Scientist: How does a nanobody grip a site where exposed aromatic rings lie between charged side chains? It has to cover the rings without stranding the charges. Our target is a MarR family transcriptional regulator from Sphingobacteriaceae.

Target sequence: MALYRKECMPLGRNAIEVMLYAYGKPGITLSEVSRNLLHCNISQTKRTINTLVSKGVFWSFGYGKKGKPKRFYLSEEGNKHASVYLSFLNAE

Starting nanobody, numbered sequentially along the chain: QVQLQESGGGLVQSGGSLRLSCAASRNISDFLQMGWYRQAPGNQRELVASIYSDGDTDYVDSVKGRFTISRDIAENTVYLQMNSLNPEDTAVYYCKGFLYEGRVVYDYWGKGTQVTVSS

Folding the sequences together gives this model.
């Protein structure tokens, strides 16, 4: 039980929602998540996504070229975490 | 599984040139980004140059104007042309790729090729 939870690292509620939102999607952007999922200001959204990047859940690509916002993609590890959560939610 | 194989390293005199190749076992247009990293003894591996899926490139300041990253999609190969080499460029050079597949990004490293620049 406890060893299994190492792969499902404890994340805050917003981080879990962002991770699951990204599952099965192309790269996501900060404004997309702020507007469509969390409905919170950009600063809070940025902190949530930066936490996911620092924990290895997301890879970040792009660096501020006009018209090319940073995009965030699930890593292999992040996809594994998301899929474990989804398996749990679907197991009834 | 993805394999990345570097070649083209060797010994070269200061001021010389080398061209590194990274052959991929998958279509390189499937990668969001590929790049070259290097690691000198006792140091951390550092980014040298990147090439993105749209063909845009980026370089660390210490190699700008001397190194050029490019690719040949038909040959599934990424290149690093290294000109005006100096002894501080001595390192093992690694190819890295970020494969985008099934909405997930996977990272892969090559095994590396030694570049030695003599003074």
């Amino acid at each position: 039980m406890a060893l299994y939870r190492k792969e499902c690292m404890p994340l805050g509620r917003n981080a879990i929602e962002v991770m699951l939102y990204a599952y099965g999607k192309p790269g996501i952007t900060l404004s997309e998540v702020s507007r469509n999922l969390l409905h919170c200001n950009i600063s809070q959204t940025k902190r949530t996504i930066n936490t996911l990047v620092s924990k290895g859940v997301f890879w970040s690509f792009g660096y501020g070229k006009k018209g090319k916002p940073k995009r965030f993609y699930l890593s292999e590890e992040g996809n594994k975490h998301a899929s474990v959560y989804l398996s749990f939610l679907n197991a009834e | 599984q993805v394999q990345l194989q570097e070649s083209g390293g060797g010994l070269v005199q200061s001021g010389g040139s080398l061209r590194l190749s990274c052959a991929a076992s998958r279509n390189i247009s499937d990668f969001l980004q590929m790049g070259w990293y290097r690691q000198a003894p006792g140091n951390q591996r550092e980014l040298v140059a990147s090439i993105y899926s749209d063909g845009d490139t980026d370089y660390v300041d210490s190699v700008k104007g001397r190194f050029t990253i490019s690719r040949d999609i038909a040959e599934n190969t990424v290149y690093l042309q290294m000109n005006s080499l100096n002894p501080e460029d001595t390192a093992v050079y690694y190819c890295k790729g970020f494969l985008y597949e099934g909405r997930v990004v996977y990272d892969y490293w090559g095994k590396g090729t030694q570049v030695t620049v003599s003074s």

Colleague: Every structure and outcome here is computed, and none is measured. The nanobody's CDR1 and CDR3 cover the target's strand residues W59, F61 and Y73, and CDR3 also reaches the helical E76 and N79. CDR2 meets a target loop carrying Y63 and K68.

Scientist: In CDR1, L32 touches the target's F61 and Y73; in CDR2, D58 touches its Y63; in CDR3, Y106 touches its E76. Is L32F+D58Y+Y106F likely to reinforce the interaction?

Colleague: No, it likely undermines it, so the start stays our reference. F32 and F106 keep their partners, but Y58 has no stable contact, and the binder's D56 loses its salt bridge to the target's K68. A loosened CDR2 may be responsible, though the mutations cannot be separated.

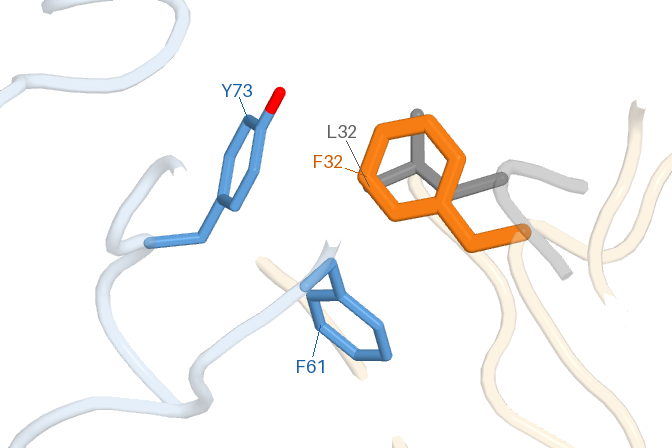
L32F beside the target's F61 and Y73, with the old side chain gray, the new one orange and target residues blue. Here and below, any dashes link polar atoms that lie close in one sampled model; the text counts only contacts that most of the models share.

Scientist: V105 in CDR3 sits against the target's W59, F61 and Y73, and makes backbone hydrogen bonds with its L74 and E76. Does V105Y make a better or a worse binder?

Colleague: A far worse one, by prediction, with no reliable placement on the target. Tyrosine probably overfills the space among the rings and pushes the paired backbones apart.

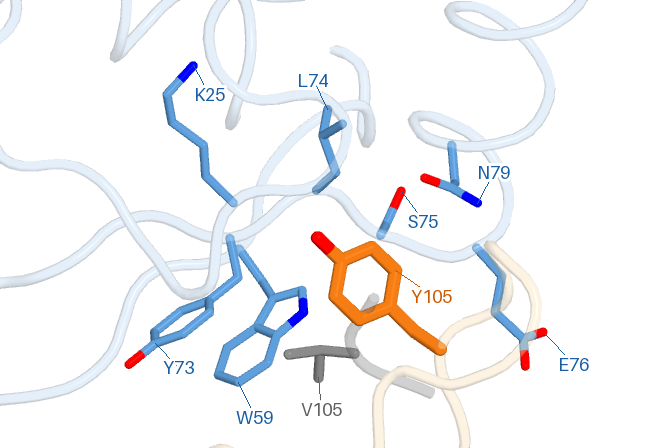
V105Y with target residues including W59, Y73, L74 and E76.

Scientist: Y52 in CDR2 rests on the target's Y63, Y100 in CDR3 on its Y73, and V105 among the rings. What is the impact of Y52H+Y100N+V105D?

Colleague: Predicted binding strength drops sharply, and the docking becomes uncertain. Burying aspartate among aromatic rings should be costly, but the other mutations may contribute.

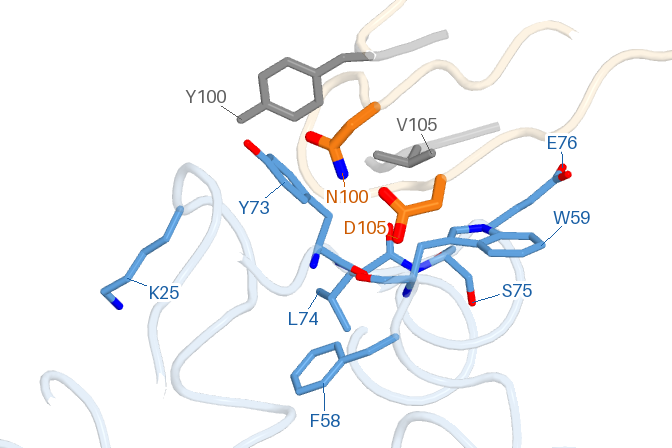
V105D and Y100N laid onto the earlier pose, near the target's W59, Y73 and L74.

Scientist: F98 in CDR3 lies against the target's W59 and F61. Does F98Y strengthen or weaken the complex?

Colleague: Neither, as modelled, so it is not adopted. Tyrosine touches both rings too, and its hydroxyl seems tolerated without adding anything.

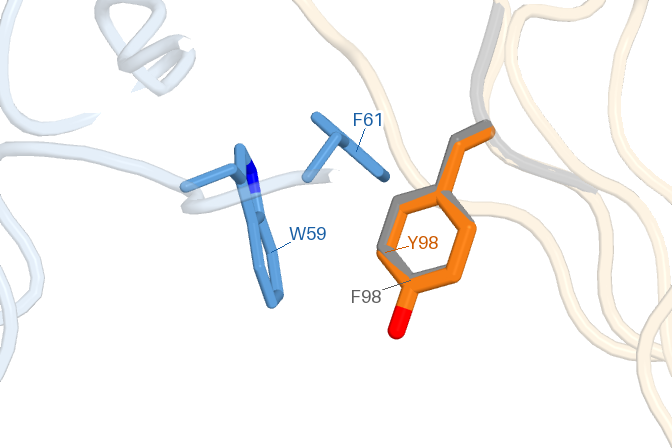
F98Y with the target's W59 and F61.

Scientist: R103 in CDR3 lies along the target's G24, K25 and P26. Say whether changing it with the ring contacts Y52 and V105, as Y52R+R103L+V105F, raises binding.

Colleague: It doesn't; predicted binding falls steeply, and no convincing arrangement emerges. A ring at 105 again suggests crowding, although this mutant does not isolate it.

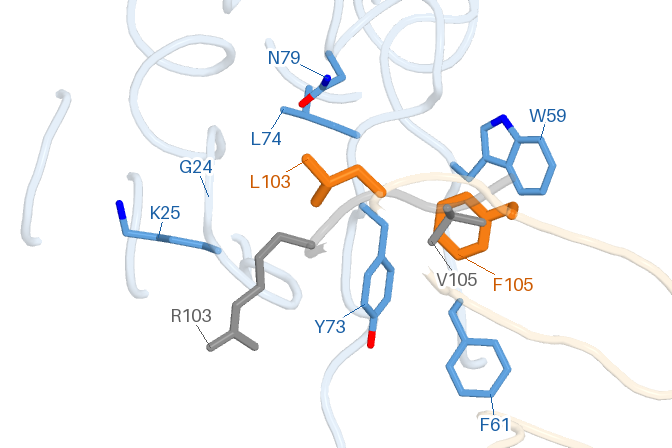
V105F and R103L with target residues including K25, W59, F61 and Y73.

Scientist: Within CDR3, K96 only grazes the target's W59, R103 follows its G24 to P26, and Y106 meets its E76. Would K96S+R103F+Y106L reinforce the interaction?

Colleague: No, it is likely left as is, and we keep the start. S96 makes no lasting contact, F103 and L106 retain the old partners, and the binder's Y52 gains a hydrogen bond to the target's G62 backbone. Sizeable nonpolar groups seem acceptable at 103 and 106 here, unless gains mask losses.

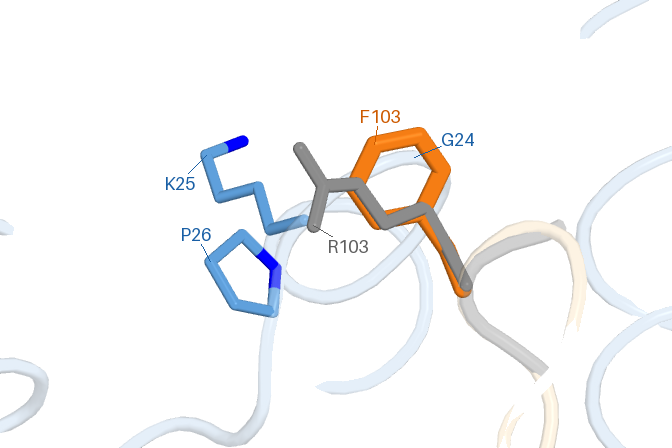
R103F beside the target's G24, K25 and P26.

Scientist: Back to F98, spanning the target's W59 and F61. Is the F98L mutant a better or a worse binder?

Colleague: Much worse, in the prediction. Leucine reaches W59 but not F61, and the salt bridge from the binder's D56 to the target's K68 disappears. Since tyrosine is tolerated, bridging both rings probably takes a broad aromatic face.

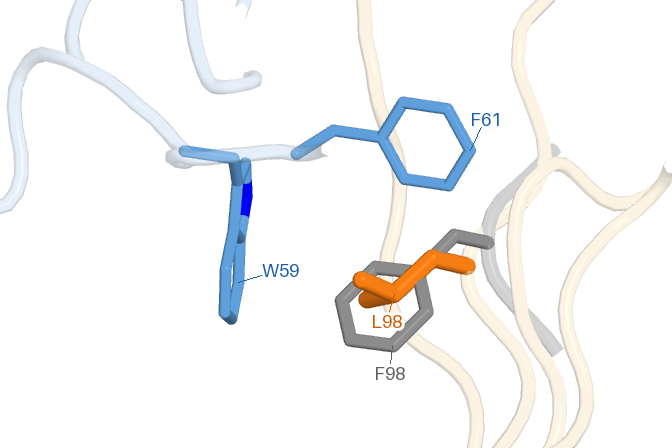
F98L with the target's W59 and F61.

Scientist: Y100 leans on the target's Y73. How does Y100L affect binding strength?

Colleague: It is predicted to increase, making this the best design so far. L100 still touches Y73. The binder's R103 leaves the target's G24 to P26 and hydrogen bonds to its Y23, through both backbone and side chain, while the binder's Y52 adds contact with the target's G62. The smaller side chain may let CDR3 settle differently.

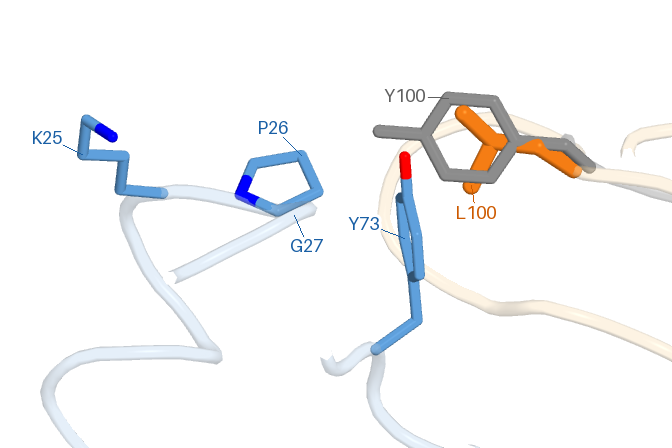
Y100L with the target's K25, P26, G27 and Y73.

Scientist: We carry L100 forward. Q33 in CDR1 touches the target's F61. Does Q33V strengthen or weaken the complex?

Colleague: It weakens the modelled complex greatly, leaving no trustworthy pose. Valine might seem to suit a ring, but it is short and branched, and may lack the reach or polar tip this position needs.

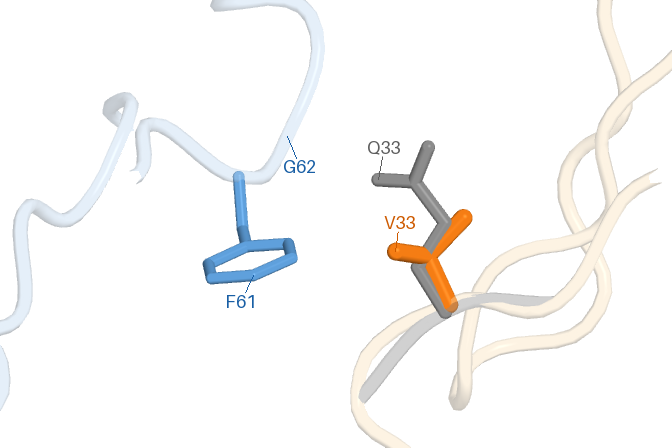
Q33V laid onto the earlier pose, near the target's F61 and G62.

Scientist: Y52 now touches the target's G62 and Y63, F98 its W59 and F61, and R103 bonds to its Y23. Does Y52F+F98M+R103I raise binding?

Colleague: It doesn't; computed binding is far lower, and the nanobody's position is unresolved. Losing the ring at 98 and arginine's hydrogen bonds could both matter.

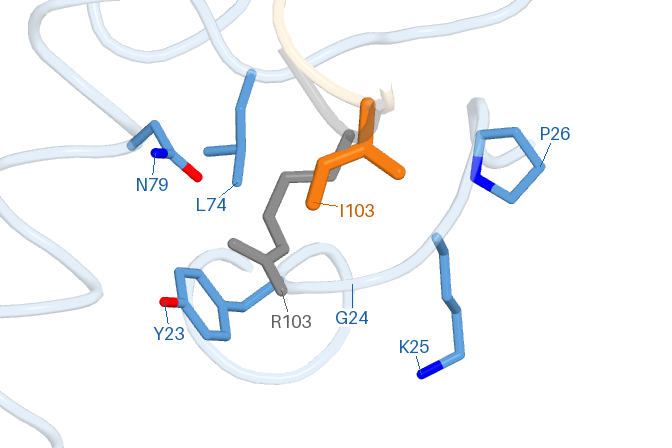
R103I with target residues including Y23, G24, K25 and P26.

Scientist: Y106 lies against the target's E76. Is Y106Q likely to reinforce the interaction?

Colleague: No, it likely undermines it severely, and no dependable complex is found. Leucine was tolerated alongside other mutations, so nonpolar bulk may matter here, even beside a glutamate. That one contact hardly explains so large a loss.

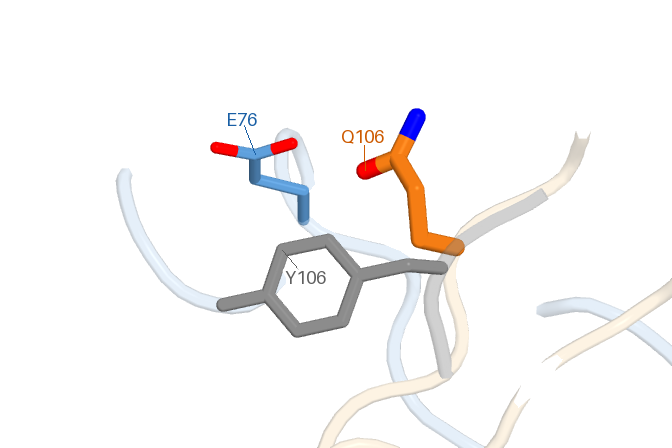
Y106Q beside the target's E76.

Scientist: V104 in CDR3 nestles against the target's S75, E76 and N79. Better or worse with V104N?

Colleague: Far worse, as predicted, without a well-defined binding mode. Although the neighbours are polar, valine's branched shape favors an extended backbone and may hold the adjacent V105 in place.

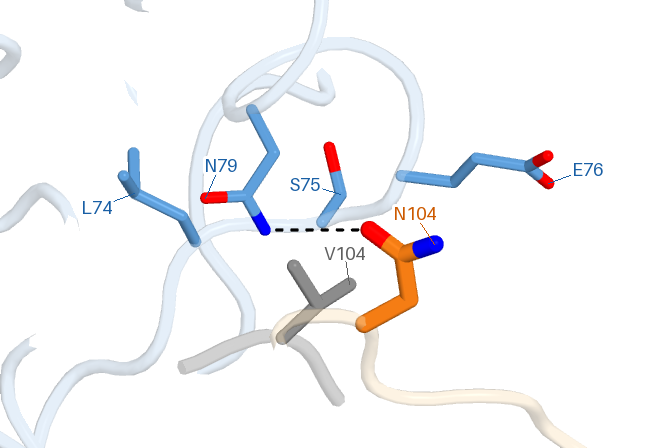
V104N with the target's L74, S75, E76 and N79.

Scientist: Y52 covers the target's G62 and Y63. What does Y52N alone do to binding strength?

Colleague: Computed binding strength increases, and N52 joins L100 in the best design so far. Asparagine gives up G62 but touches Y63 and hydrogen bonds to it. In this design the binder's Q33 also bonds to Y63. A more compact residue may fit this target loop better.

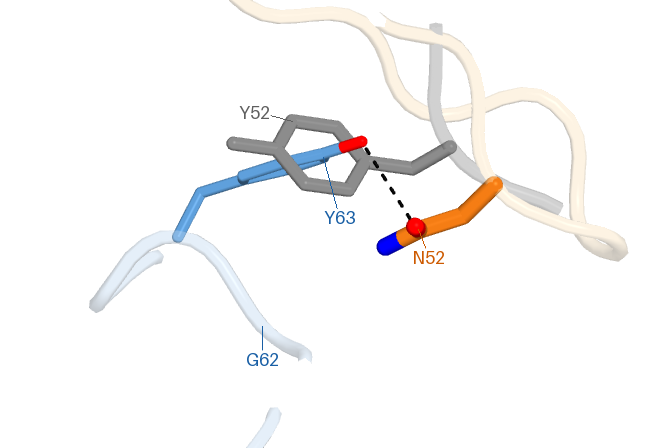
Y52N with the target's G62 and Y63.

Scientist: R103 touches the target's Y23 and bonds to its backbone. Does R103I by itself strengthen or weaken the complex?

Colleague: It weakens it in the prediction, so arginine stays. Isoleucine touches the target's Y23 through P26 but cannot make that hydrogen bond, and the wider contact apparently fails to compensate. The mutant that tolerated phenylalanine here came before this bond formed.

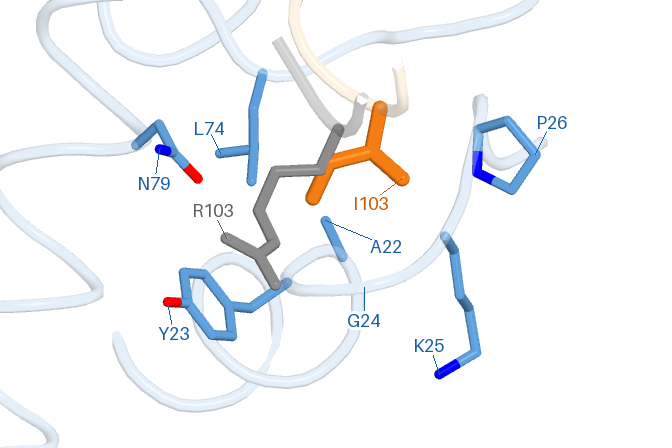
R103I with target residues including Y23, G24, K25 and P26.

Scientist: Q33 touches the target's F61 and bonds to its Y63, K96 brushes its W59, and V104 meets its S75, E76 and N79. Say whether Q33I+K96L+V104L raises binding.

Colleague: It doesn't; a large drop is expected, with no credible docking. Isoleucine cannot supply glutamine's hydrogen bond, and leucine alters the branching at 104. Either could contribute.

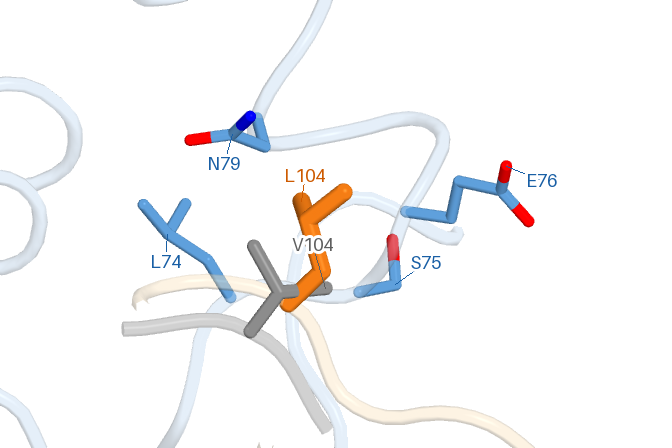
V104L laid onto the earlier pose, near the target's L74, S75, E76 and N79.

Scientist: Q33 and N52 both bond to the target's Y63, while F98 spans its W59 and F61. Would Q33M+N52G+F98L reinforce the interaction?

Colleague: No, it is likely undermined badly, and the placement is doubtful. Neither new residue at 33 or 52 can keep the side-chain bond to Y63, and F98L was already very damaging alone.

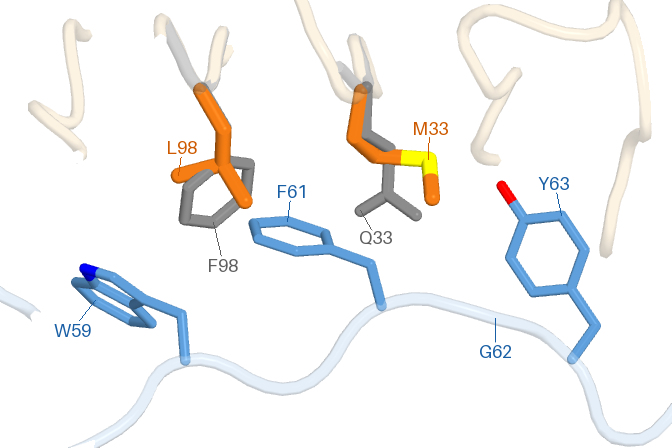
Q33M and F98L laid onto the earlier pose, near the target's W59, F61, G62 and Y63.

Scientist: D58 also touches the target's Y63. Does D58M give a better or a worse binder?

Colleague: Neither; it is predicted to stay comparable, and D58 remains. Methionine keeps the Y63 contact, suggesting that the charge is dispensable.

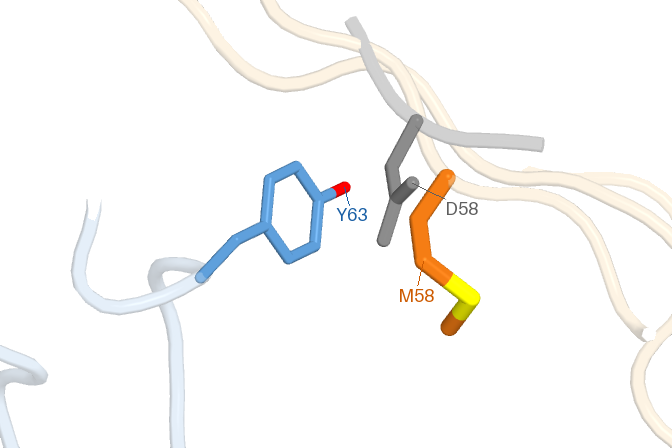
D58M beside the target's Y63.

Scientist: F31 in CDR1 has no consistent target contact, N52 bonds to the target's Y63, and D107 in CDR3 touches its W59. What is the impact of F31Y+N52I+D107P?

Colleague: Predicted binding strength increases, and all three are kept. Y31 still makes no regular contact. I52 rests on Y63 without the hydrogen bond, but the binder's S50 gains one to Y63 through its backbone. P107 touches W59, and proline may suit that ring better than a carboxylate or stiffen the loop. No mutation can take the credit alone.

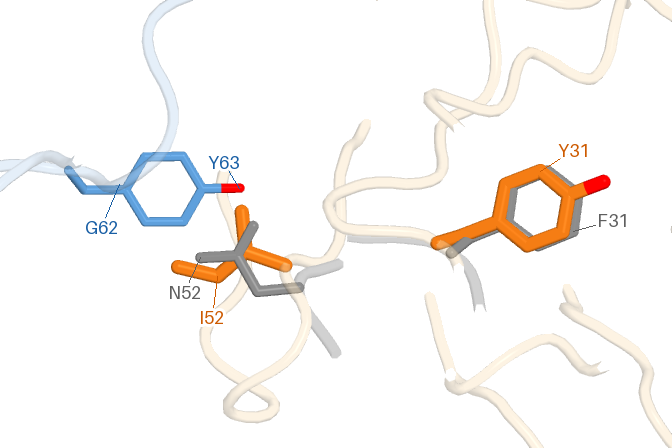
N52I and F31Y, with the target's G62 and Y63.

Scientist: Which design comes out best overall?

Colleague: That one, F31Y+Y52I+Y100L+D107P relative to the start. It is predicted to bind far better than the starting nanobody, with a confidently modelled interface.

Final sequence: QVQLQESGGGLVQSGGSLRLSCAASRNISDYLQMGWYRQAPGNQRELVASIISDGDTDYVDSVKGRFTISRDIAENTVYLQMNSLNPEDTAVYYCKGFLLEGRVVYPYWGKGTQVTVSS

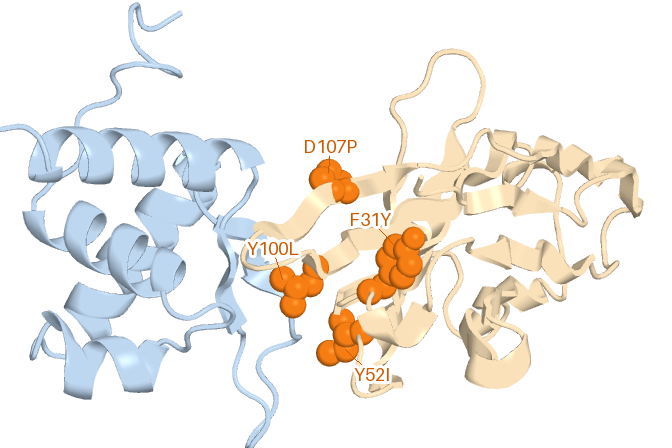
The final complex, with the target pale blue, the binder pale orange and side chains that differ from the start as orange spheres.

Scientist: So what does this target want from a binder?

Colleague: The predictions favor a close fit over its W59, F61 and Y73. On the binder, that means an aromatic ring at 98, leucine rather than tyrosine at 100, and a compact valine at 105, whose backbone pairs with the target's L74. They also favor keeping Q33, V104 and a sizeable, largely nonpolar residue at 106.

Around that core, they favor the binder's R103 bonding to the target's Y23, and its D54 and D56 forming salt bridges with the target's K68, though those aspartates are never mutated. Against the target's Y63, the better designs carry a medium-sized residue at 52, asparagine or isoleucine, with a hydrogen bond supplied from there or nearby.

They disfavor leucine at 98, valine at 33, isoleucine at 103 and polar amides at 104 or 106. Every mutant with a ring or a charge at 105 is also predicted to bind far worse.